Designing a helical minibinder for an Enterococcus DUF5082 protein

The target, a DUF5082 domain-containing protein from Enterococcus, presented a long helical surface on which aliphatic and aromatic side chains lay among many charged ones. A partner had to cover the nonpolar patches, which gain from being shielded from water, while accommodating polar neighbors that are costly to bury. All structures and outcomes described here were computed, with each modelled complex judged at its interface, and none was measured.

Target sequence: MSEEKKKDSLDEMIMLNRELQTVTDELDKNKKQIEKLEEADDITQQIYKENTDILDELAYYWKGDKANRFLYTAYEENEYDHKRAMNALDKAQYELEQEQKSLVKKEENLVDKQIKLRQESS

The starting binder had two helices joined by an acidic loop: KKSSRRDVDIFIEFIDKKERILKDFRKVLRRLHDISDGPGDDPDDDDPDDDPDDLGKKFKKAYRKFLRMQ

Folding the sequences together gives this model.
Amino acid sequence: MSEEKKKDSLDEMIMLNRELQTVTDELDKNKKQIEKLEEADDITQQIYKENTDILDELAYYWKGDKANRFLYTAYEENEYDHKRAMNALDKAQYELEQEQKSLVKKEENLVDKQIKLRQESS
Amino acid sequence: KKSSRRDVDIFIEFIDKKERILKDFRKVLRRLHDISDGPGDDPDDDDPDDDPDDLGKKFKKAYRKFLRMQ
């Protein structure tokens, strides 16, 4: 192998290692955001359950025509807002999972290139 | 469209704001509970907000903020 070809192979391996480190860092960031989203899902369910419990308590203490008109729609508005929040969480989870799949495929391709380059150099 | 990672952080910020509004709801409910129990057990606490309809209006205002957050 010529000295120029050995240097070109070394330069390519250095570039592959940098690219692989970048992909690994991006996978770590993606994983952290997925974990945050799982926690946000739990908190979101707790918030809307707590809001329902609060409306039930309000109905016990606040009586009359004004209270009845407010409460009639408040339960429906809470349920609608809860569904909107869950849809946003589902969309965010889907997008993070698609990003993860793309990054895993890129990582696999870079590892395959490293293996092939090492075999050619030996 | 911005990164999906940034969308998570934005959503968490909105959830934190909604959670703080729930604390305001609990304060109103505590006052409603106190006026429904008859004579207070805390003679040093002189509270002028004893009208259930006025407390209900405060709850309704905070509830609108809770629903408007995105």

Each variant was made from the incumbent, the best design up to that point, and compared with it.

1. R5P and I15L were made together. Binder Arg5 had formed salt bridges with target Glu26 and Glu99 and a backbone hydrogen bond to Gln33, while binder Ile15 lay against target Ile43, Thr44 and Ile47. The variant was predicted to impair binding. Pro5 touched only Gln33, and Leu15 lost Thr44. Proline, which lacks a backbone NH, may have disturbed the start of the helix, but the two edits could not be separated.

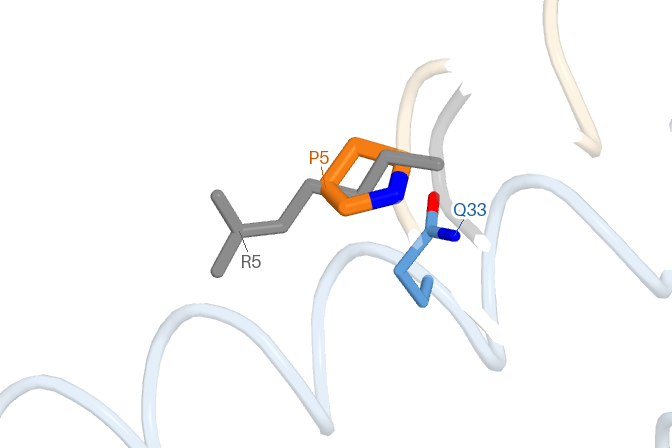
R5P beside target Gln33, with the old binder overlaid on the new pose; old side chains are gray, new ones orange and target residues blue. Throughout, dashed lines are the polar contacts of just the one model drawn; the description keeps to bonds found in a majority of the models.

2. S4L enlarged a binder serine that rested on target Glu95 and Leu96. It was predicted to destabilize the complex greatly. Leucine kept the same partners, but binder Arg5 lost its backbone hydrogen bond to target Gln33, and binder Phe11 lost target Ala40. The helix may have shifted in this background, though the contacts hardly explained so large a penalty.

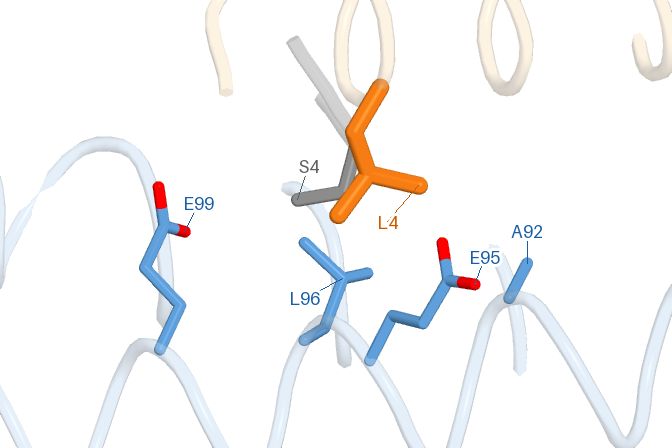
S4L with target Ala92, Glu95, Leu96 and Glu99.

3. I15V shortened the binder side chain facing target Ile43, Thr44 and Ile47, and G56E replaced a glycine that grazed target Trp62. The pair was far inferior by the score. No reliable bound arrangement emerged, so new contacts could not be read. Valine may have underfilled its patch, or glutamate may have brought unwelcome bulk and charge near the tryptophan.

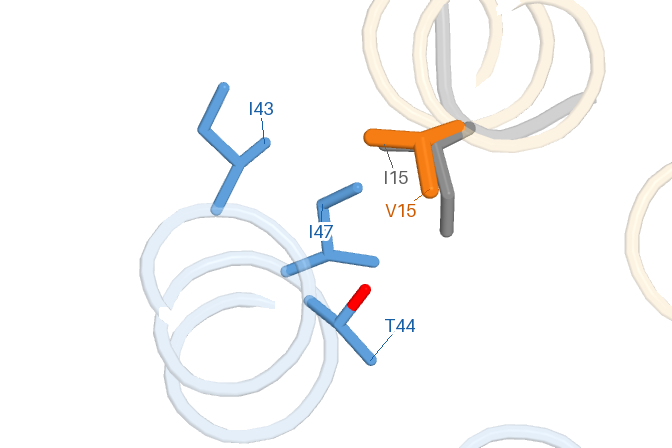
I15V with target Ile43, Thr44 and Ile47.

4. R26F and F59E exchanged charged and aromatic character at two sites. Binder Arg26 had paired with target Glu50, and binder Phe59 had nestled among target Ile54, Leu55, Leu58 and Phe70. Together the edits were predicted to be very harmful, and the binder's placement became uncertain. A carboxylate in that hydrophobic cluster was a plausible cause, although the loss of arginine could also have mattered.

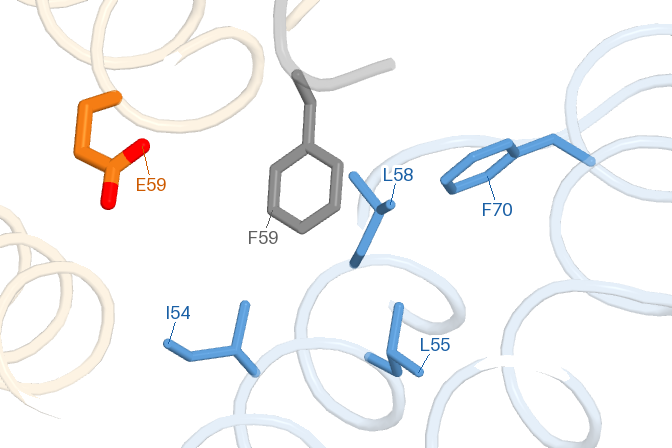
F59E, overlaid on the earlier design's pose, with target Ile54, Leu55, Leu58 and Phe70.

5. D7G removed a binder carboxylate near target Glu95, while I15L reshaped the side chain on target Ile43, Thr44 and Ile47. This variant was predicted to improve binding and became the incumbent. Gly7 made no lasting contact, Leu15 added target Ala40 to the old partners, and binder Glu19 reached target Ile47. Less repulsion and broader packing could each have helped. Since I15L also appeared in variant 1, proline became the likelier culprit there.

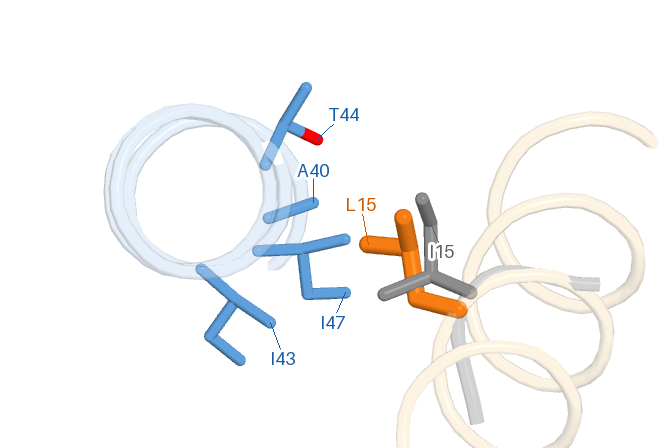
I15L with target Ala40, Ile43, Thr44 and Ile47.

6. F11Y and F59Y each added a hydroxyl to a binder ring. Phe11 had contacted target Ala40, Ala85, Ala88 and Leu89, and Phe59 sat in the cluster around target Leu55 and Phe70. The edits were predicted to diminish binding sharply. The model gave no dependable docking. Both sites were nonpolar, so at least one probably lacked the space or the hydrogen-bond partner that a hydroxyl needs.

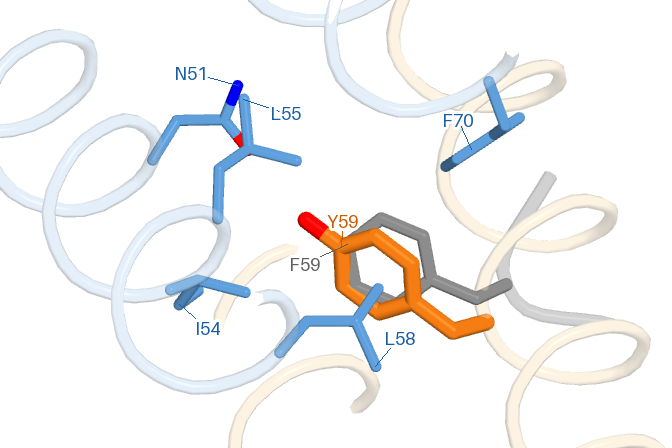
F59Y with target Asn51, Ile54, Leu55, Leu58 and Phe70.

7. F25L replaced a binder ring that leaned on target Ile54. The edit was predicted to stabilize the complex and was carried forward. Leucine kept the Ile54 contact, while binder Tyr63 gave up a hydrogen bond to the backbone of target Asn78. The contacts did not account for the gain; perhaps an aliphatic side chain fitted more easily than a rigid ring.

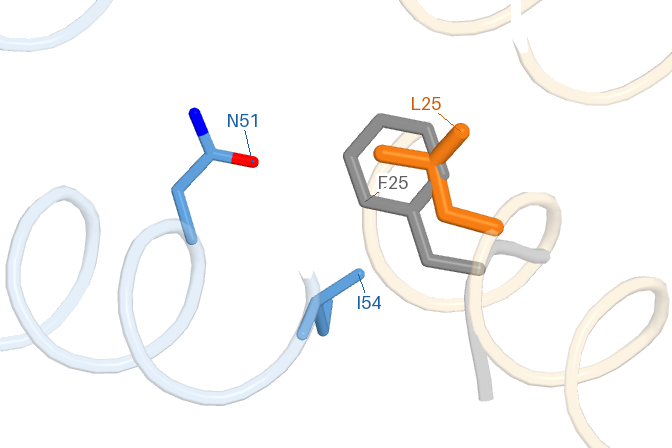
F25L with target Asn51 and Ile54.

8. H33W enlarged the binder ring that lay against target Tyr61. The variant was inferior by the score. Tryptophan retained the packing and even added a hydrogen bond to Tyr61, so the contacts left the result unexplained. An extra bond need not repay the cost of accommodating a larger group.

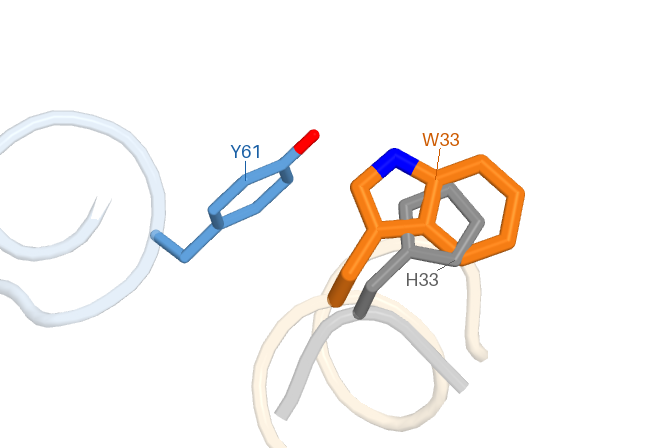
H33W with target Tyr61.

9. S4T added a methyl group beside target Glu95, and R5G removed the binder arginine that bridged target Glu26 and Glu99. The combination was predicted to be harmless but no better, and the incumbent stayed. Thr4 touched Glu95 and Leu96, Gly5 only brushed target Gln33, and binder Asp9 lost its hydrogen bond to Gln33. Unless threonine compensated, the salt bridges were apparently worth little, as is common for ion pairs exposed to water.

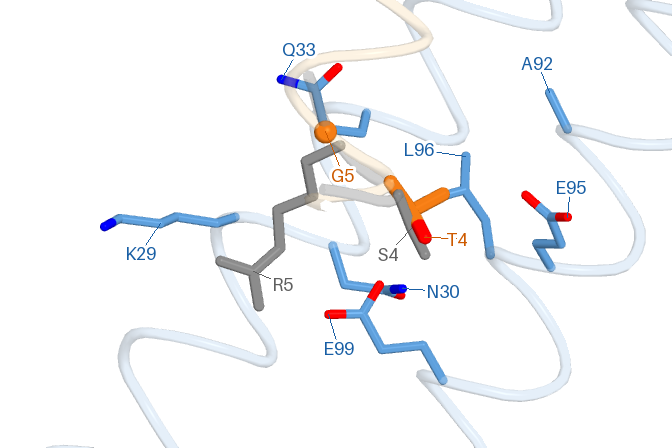
S4T and R5G with target Lys29, Gln33, Glu95, Leu96 and Glu99.

10. V8M lengthened the binder side chain resting on target Leu37. Binding was predicted to be impaired. Methionine still touched Leu37, but the hydrogen bonds from binder Arg5 and Asp9 to target Gln33 disappeared, and a distant new salt bridge between binder Asp53 and target Lys66 did not make up the deficit. The longer chain may have nudged the helix out of place.

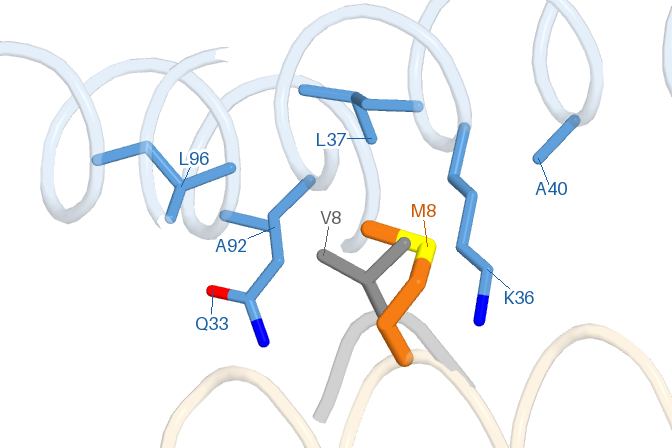
V8M with target Gln33, Lys36, Leu37 and Leu96.

11. L25M altered the binder's contact with target Ile54, and F66Y added a hydroxyl to the ring on target Ile47, Tyr48 and Asn51. The variant was level with the incumbent by the score and was not kept. Both residues held their partners, and Tyr66 gained a hydrogen bond to target Asn78. That polar partner probably made the hydroxyl tolerable, in contrast to the nonpolar sites of variant 6.

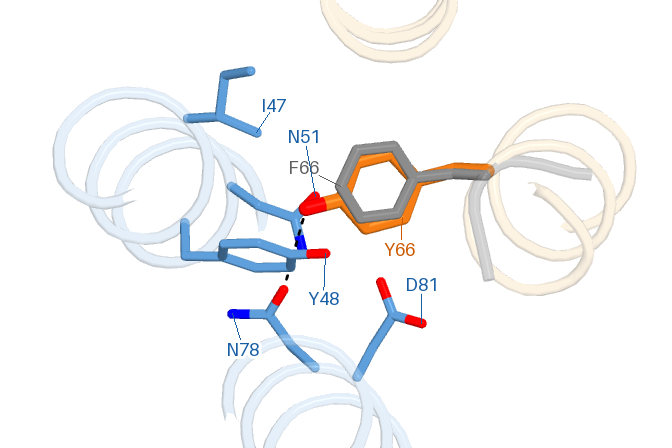
F66Y with target Ile47, Tyr48, Asn51, Asn78 and Asp81.

12. E19R reversed a binder charge beside target Ile47, while L29Y put a ring where leucine had met target Ile54, Glu57 and Leu58. The pair was predicted to destabilize the complex severely. Arg19 and Tyr29 formed hydrogen bonds to target Gln46 and Glu57, respectively, but binder positions 25 and 29 both lost Ile54. Polar bonds may have been a poor trade for that nonpolar cover, though neither edit was tested alone.

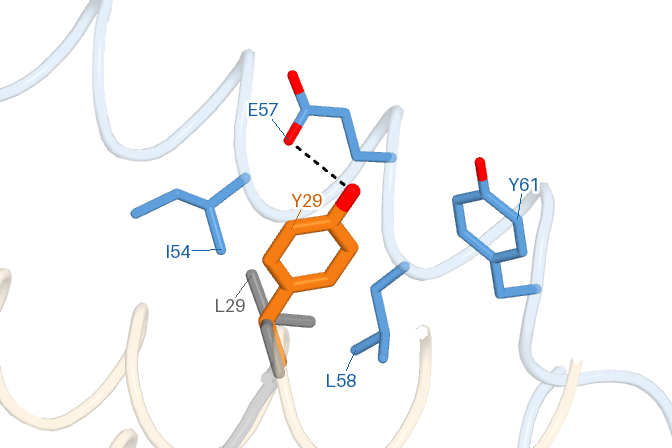
L29Y with target Ile54, Glu57, Leu58 and Tyr61.

13. R5W replaced the binder arginine paired with target Glu26 and Glu99, and L29I moved the branch point of the side chain on target Ile54, Glu57 and Leu58. Predicted binding was essentially unchanged, so the incumbent remained. Trp5 touched only target Gln33, again suggesting that the salt bridges were dispensable. Ile29 lost Ile54, but here binder Leu25 kept its hold on that residue, which may partly explain the difference from variant 12.

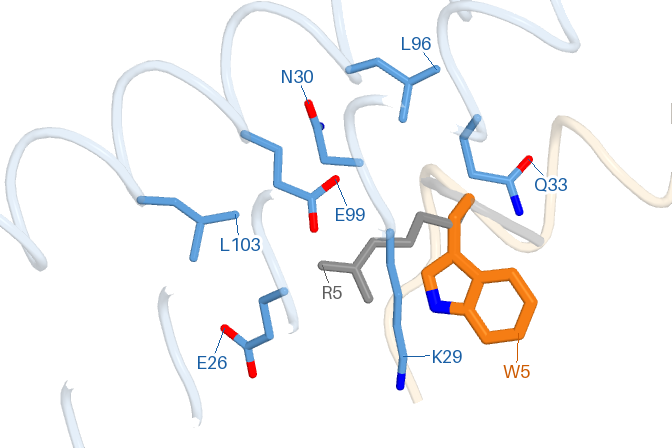
R5W with target Glu26, Lys29, Gln33 and Glu99.

14. V8S made the binder's contact with target Leu37 polar, and K18H replaced a lysine that touched target Ile47 and paired with Asp81. The edits were predicted to be harmful. Ser8 hydrogen-bonded to target Gln33 and touched Leu37 and Leu96, while His18 kept only Ile47. Binder Asp9 also lost its salt bridge to target Lys36. The lost ion pairs, a hydroxyl among leucines, or both could have been responsible.

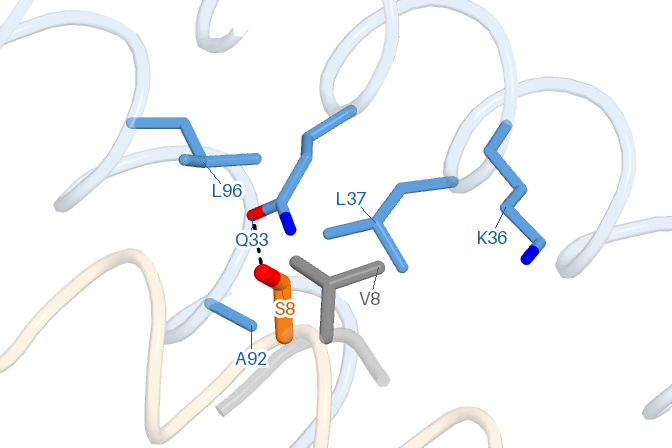
V8S with target Gln33, Lys36, Leu37 and Leu96.

15. D9Y and K60H removed two binder charges. Asp9 had hydrogen-bonded to target Gln33 and paired with Lys36, and Lys60 had stretched across target Trp62 and Phe70. The variant was predicted to diminish binding. Tyr9 merely rested on Gln33, and His60 reached only Phe70. Each replacement gave up an interaction, so the cost may have been shared.

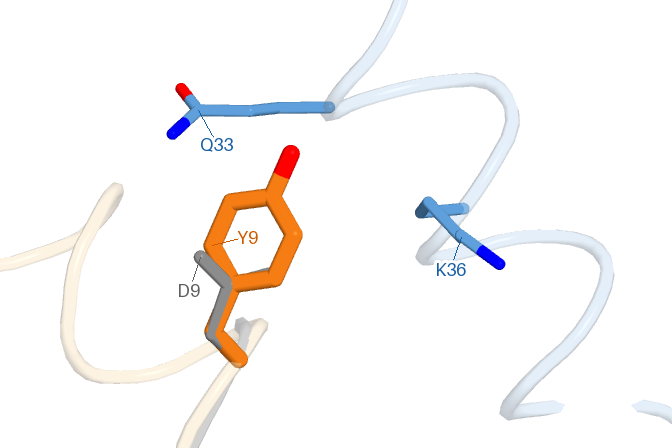
D9Y with target Gln33 and Lys36.

16. F14M changed a binder residue with no persistent target contact, and L32M changed one that only skimmed target Leu58 and Tyr61. The pair was predicted to boost binding and became the incumbent. Met14 stayed uninvolved, whereas Met32 settled against target Leu58, Tyr61 and Trp62. Binder Asp53 also gained a salt bridge to target Lys66. Methionine's flexible reach into the aromatic patch was the likeliest benefit, though an indirect effect of F14M remained possible.

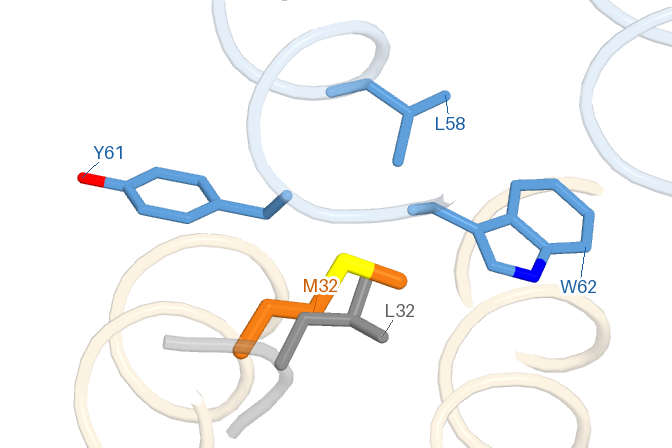
L32M with target Leu58, Tyr61 and Trp62.

17. G56A added a methyl group near target Trp62. Y63W enlarged a binder ring that contacted target Leu55, Phe70 and Ala74 and hydrogen-bonded to the Ala74 backbone. The variant was predicted to be neutral and was set aside. Ala56 met Trp62, and Trp63 added target Asn51 and Asn78, moving its hydrogen bond to Glu77. However, binder Leu15 lost target Thr44, and binder Leu22 lost Asn51 and Ile54. Gains on one helix seemed to be offset on the other.

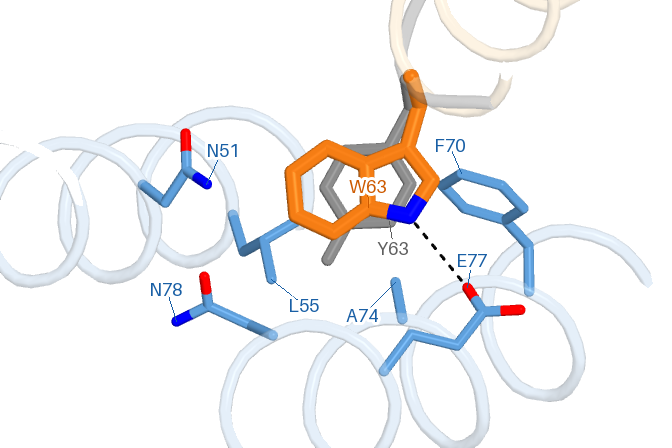
Y63W with target Asn51, Leu55, Phe70, Ala74, Glu77 and Asn78.

18. S4L was made again, now on a binder whose Ser4 only lightly touched target Glu95 and Leu96. It was predicted to leave stability about the same and was not adopted. Leu4 engaged both residues, while binder Val8 lost Leu96, so one contact apparently replaced another. The contrast with variant 2 showed how much an edit could depend on the surrounding design.

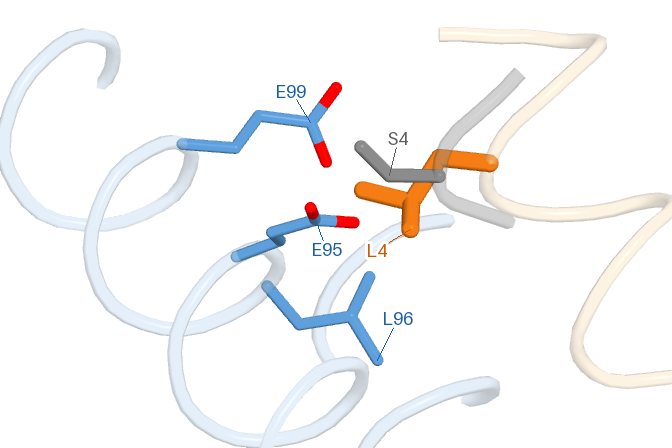
S4L with target Glu95, Leu96 and Glu99.

19. K1N changed the binder's terminal residue, which hovered near target Glu99, and Y63W again enlarged the ring on target Leu55, Phe70 and Ala74. By the score, the variant was neither superior nor inferior, and the incumbent stood. Asn1 made a backbone hydrogen bond to Glu99. Trp63 formed the same contacts as in variant 17, with the same losses at binder Leu15 and Leu22, which pointed to tryptophan as the cause of that trade.

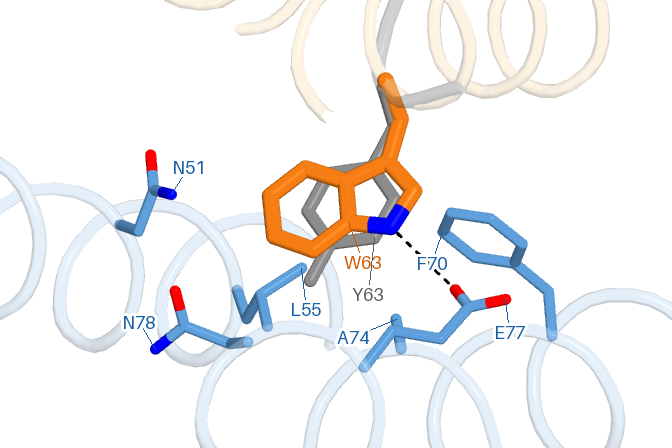
Y63W with target Asn51, Leu55, Phe70, Ala74, Glu77 and Asn78.

The best design was variant 16, which carried D7G, F14M, I15L, F25L and L32M. It was far superior to the start by the score, and its interface was modelled with confidence.

Final sequence: KKSSRRGVDIFIEMLDKKERILKDLRKVLRRMHDISDGPGDDPDDDDPDDDPDDLGKKFKKAYRKFLRMQ

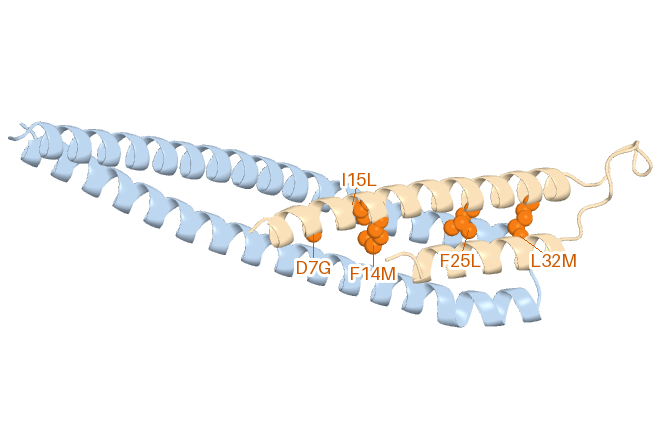
The final complex, with the target pale blue, the binder pale orange and the side chains that differ from the start as orange spheres.

The predictions favored a binder that covered the target's nonpolar stripe with closely fitted side chains. Phenylalanine suited binder position 11, by target Ala85, Ala88 and Leu89, and position 59, by target Leu55 and Phe70. Aliphatic residues suited the rest of the first helix's core: Val8 on target Leu37, Leu15 on the patch from Ala40 to Ile47, and Leu22, Leu25 and Leu29 around Ile54. Flexible Met32 reached target Tyr61 and Trp62. Binder positions 63 and 66, with polar target groups nearby, accepted other aromatic rings without gain.

At the margins, the favored designs kept binder Asp9 by target Lys36, Lys18 by target Asp81, and Lys60 across target Trp62 and Phe70, and lacked the acid at position 7 beside target Glu95. All of that evidence came from paired edits. The salt bridges of binder Arg5 appeared expendable.

The predictions argued against enlarging binder Val8 to methionine or His33 to tryptophan and, less directly, against polar groups at positions 11 and 59, tyrosine at 29 and proline at 5. Added hydrogen bonds did not by themselves improve predicted binding, and keeping the hydrophobic surface snugly covered appeared to matter more.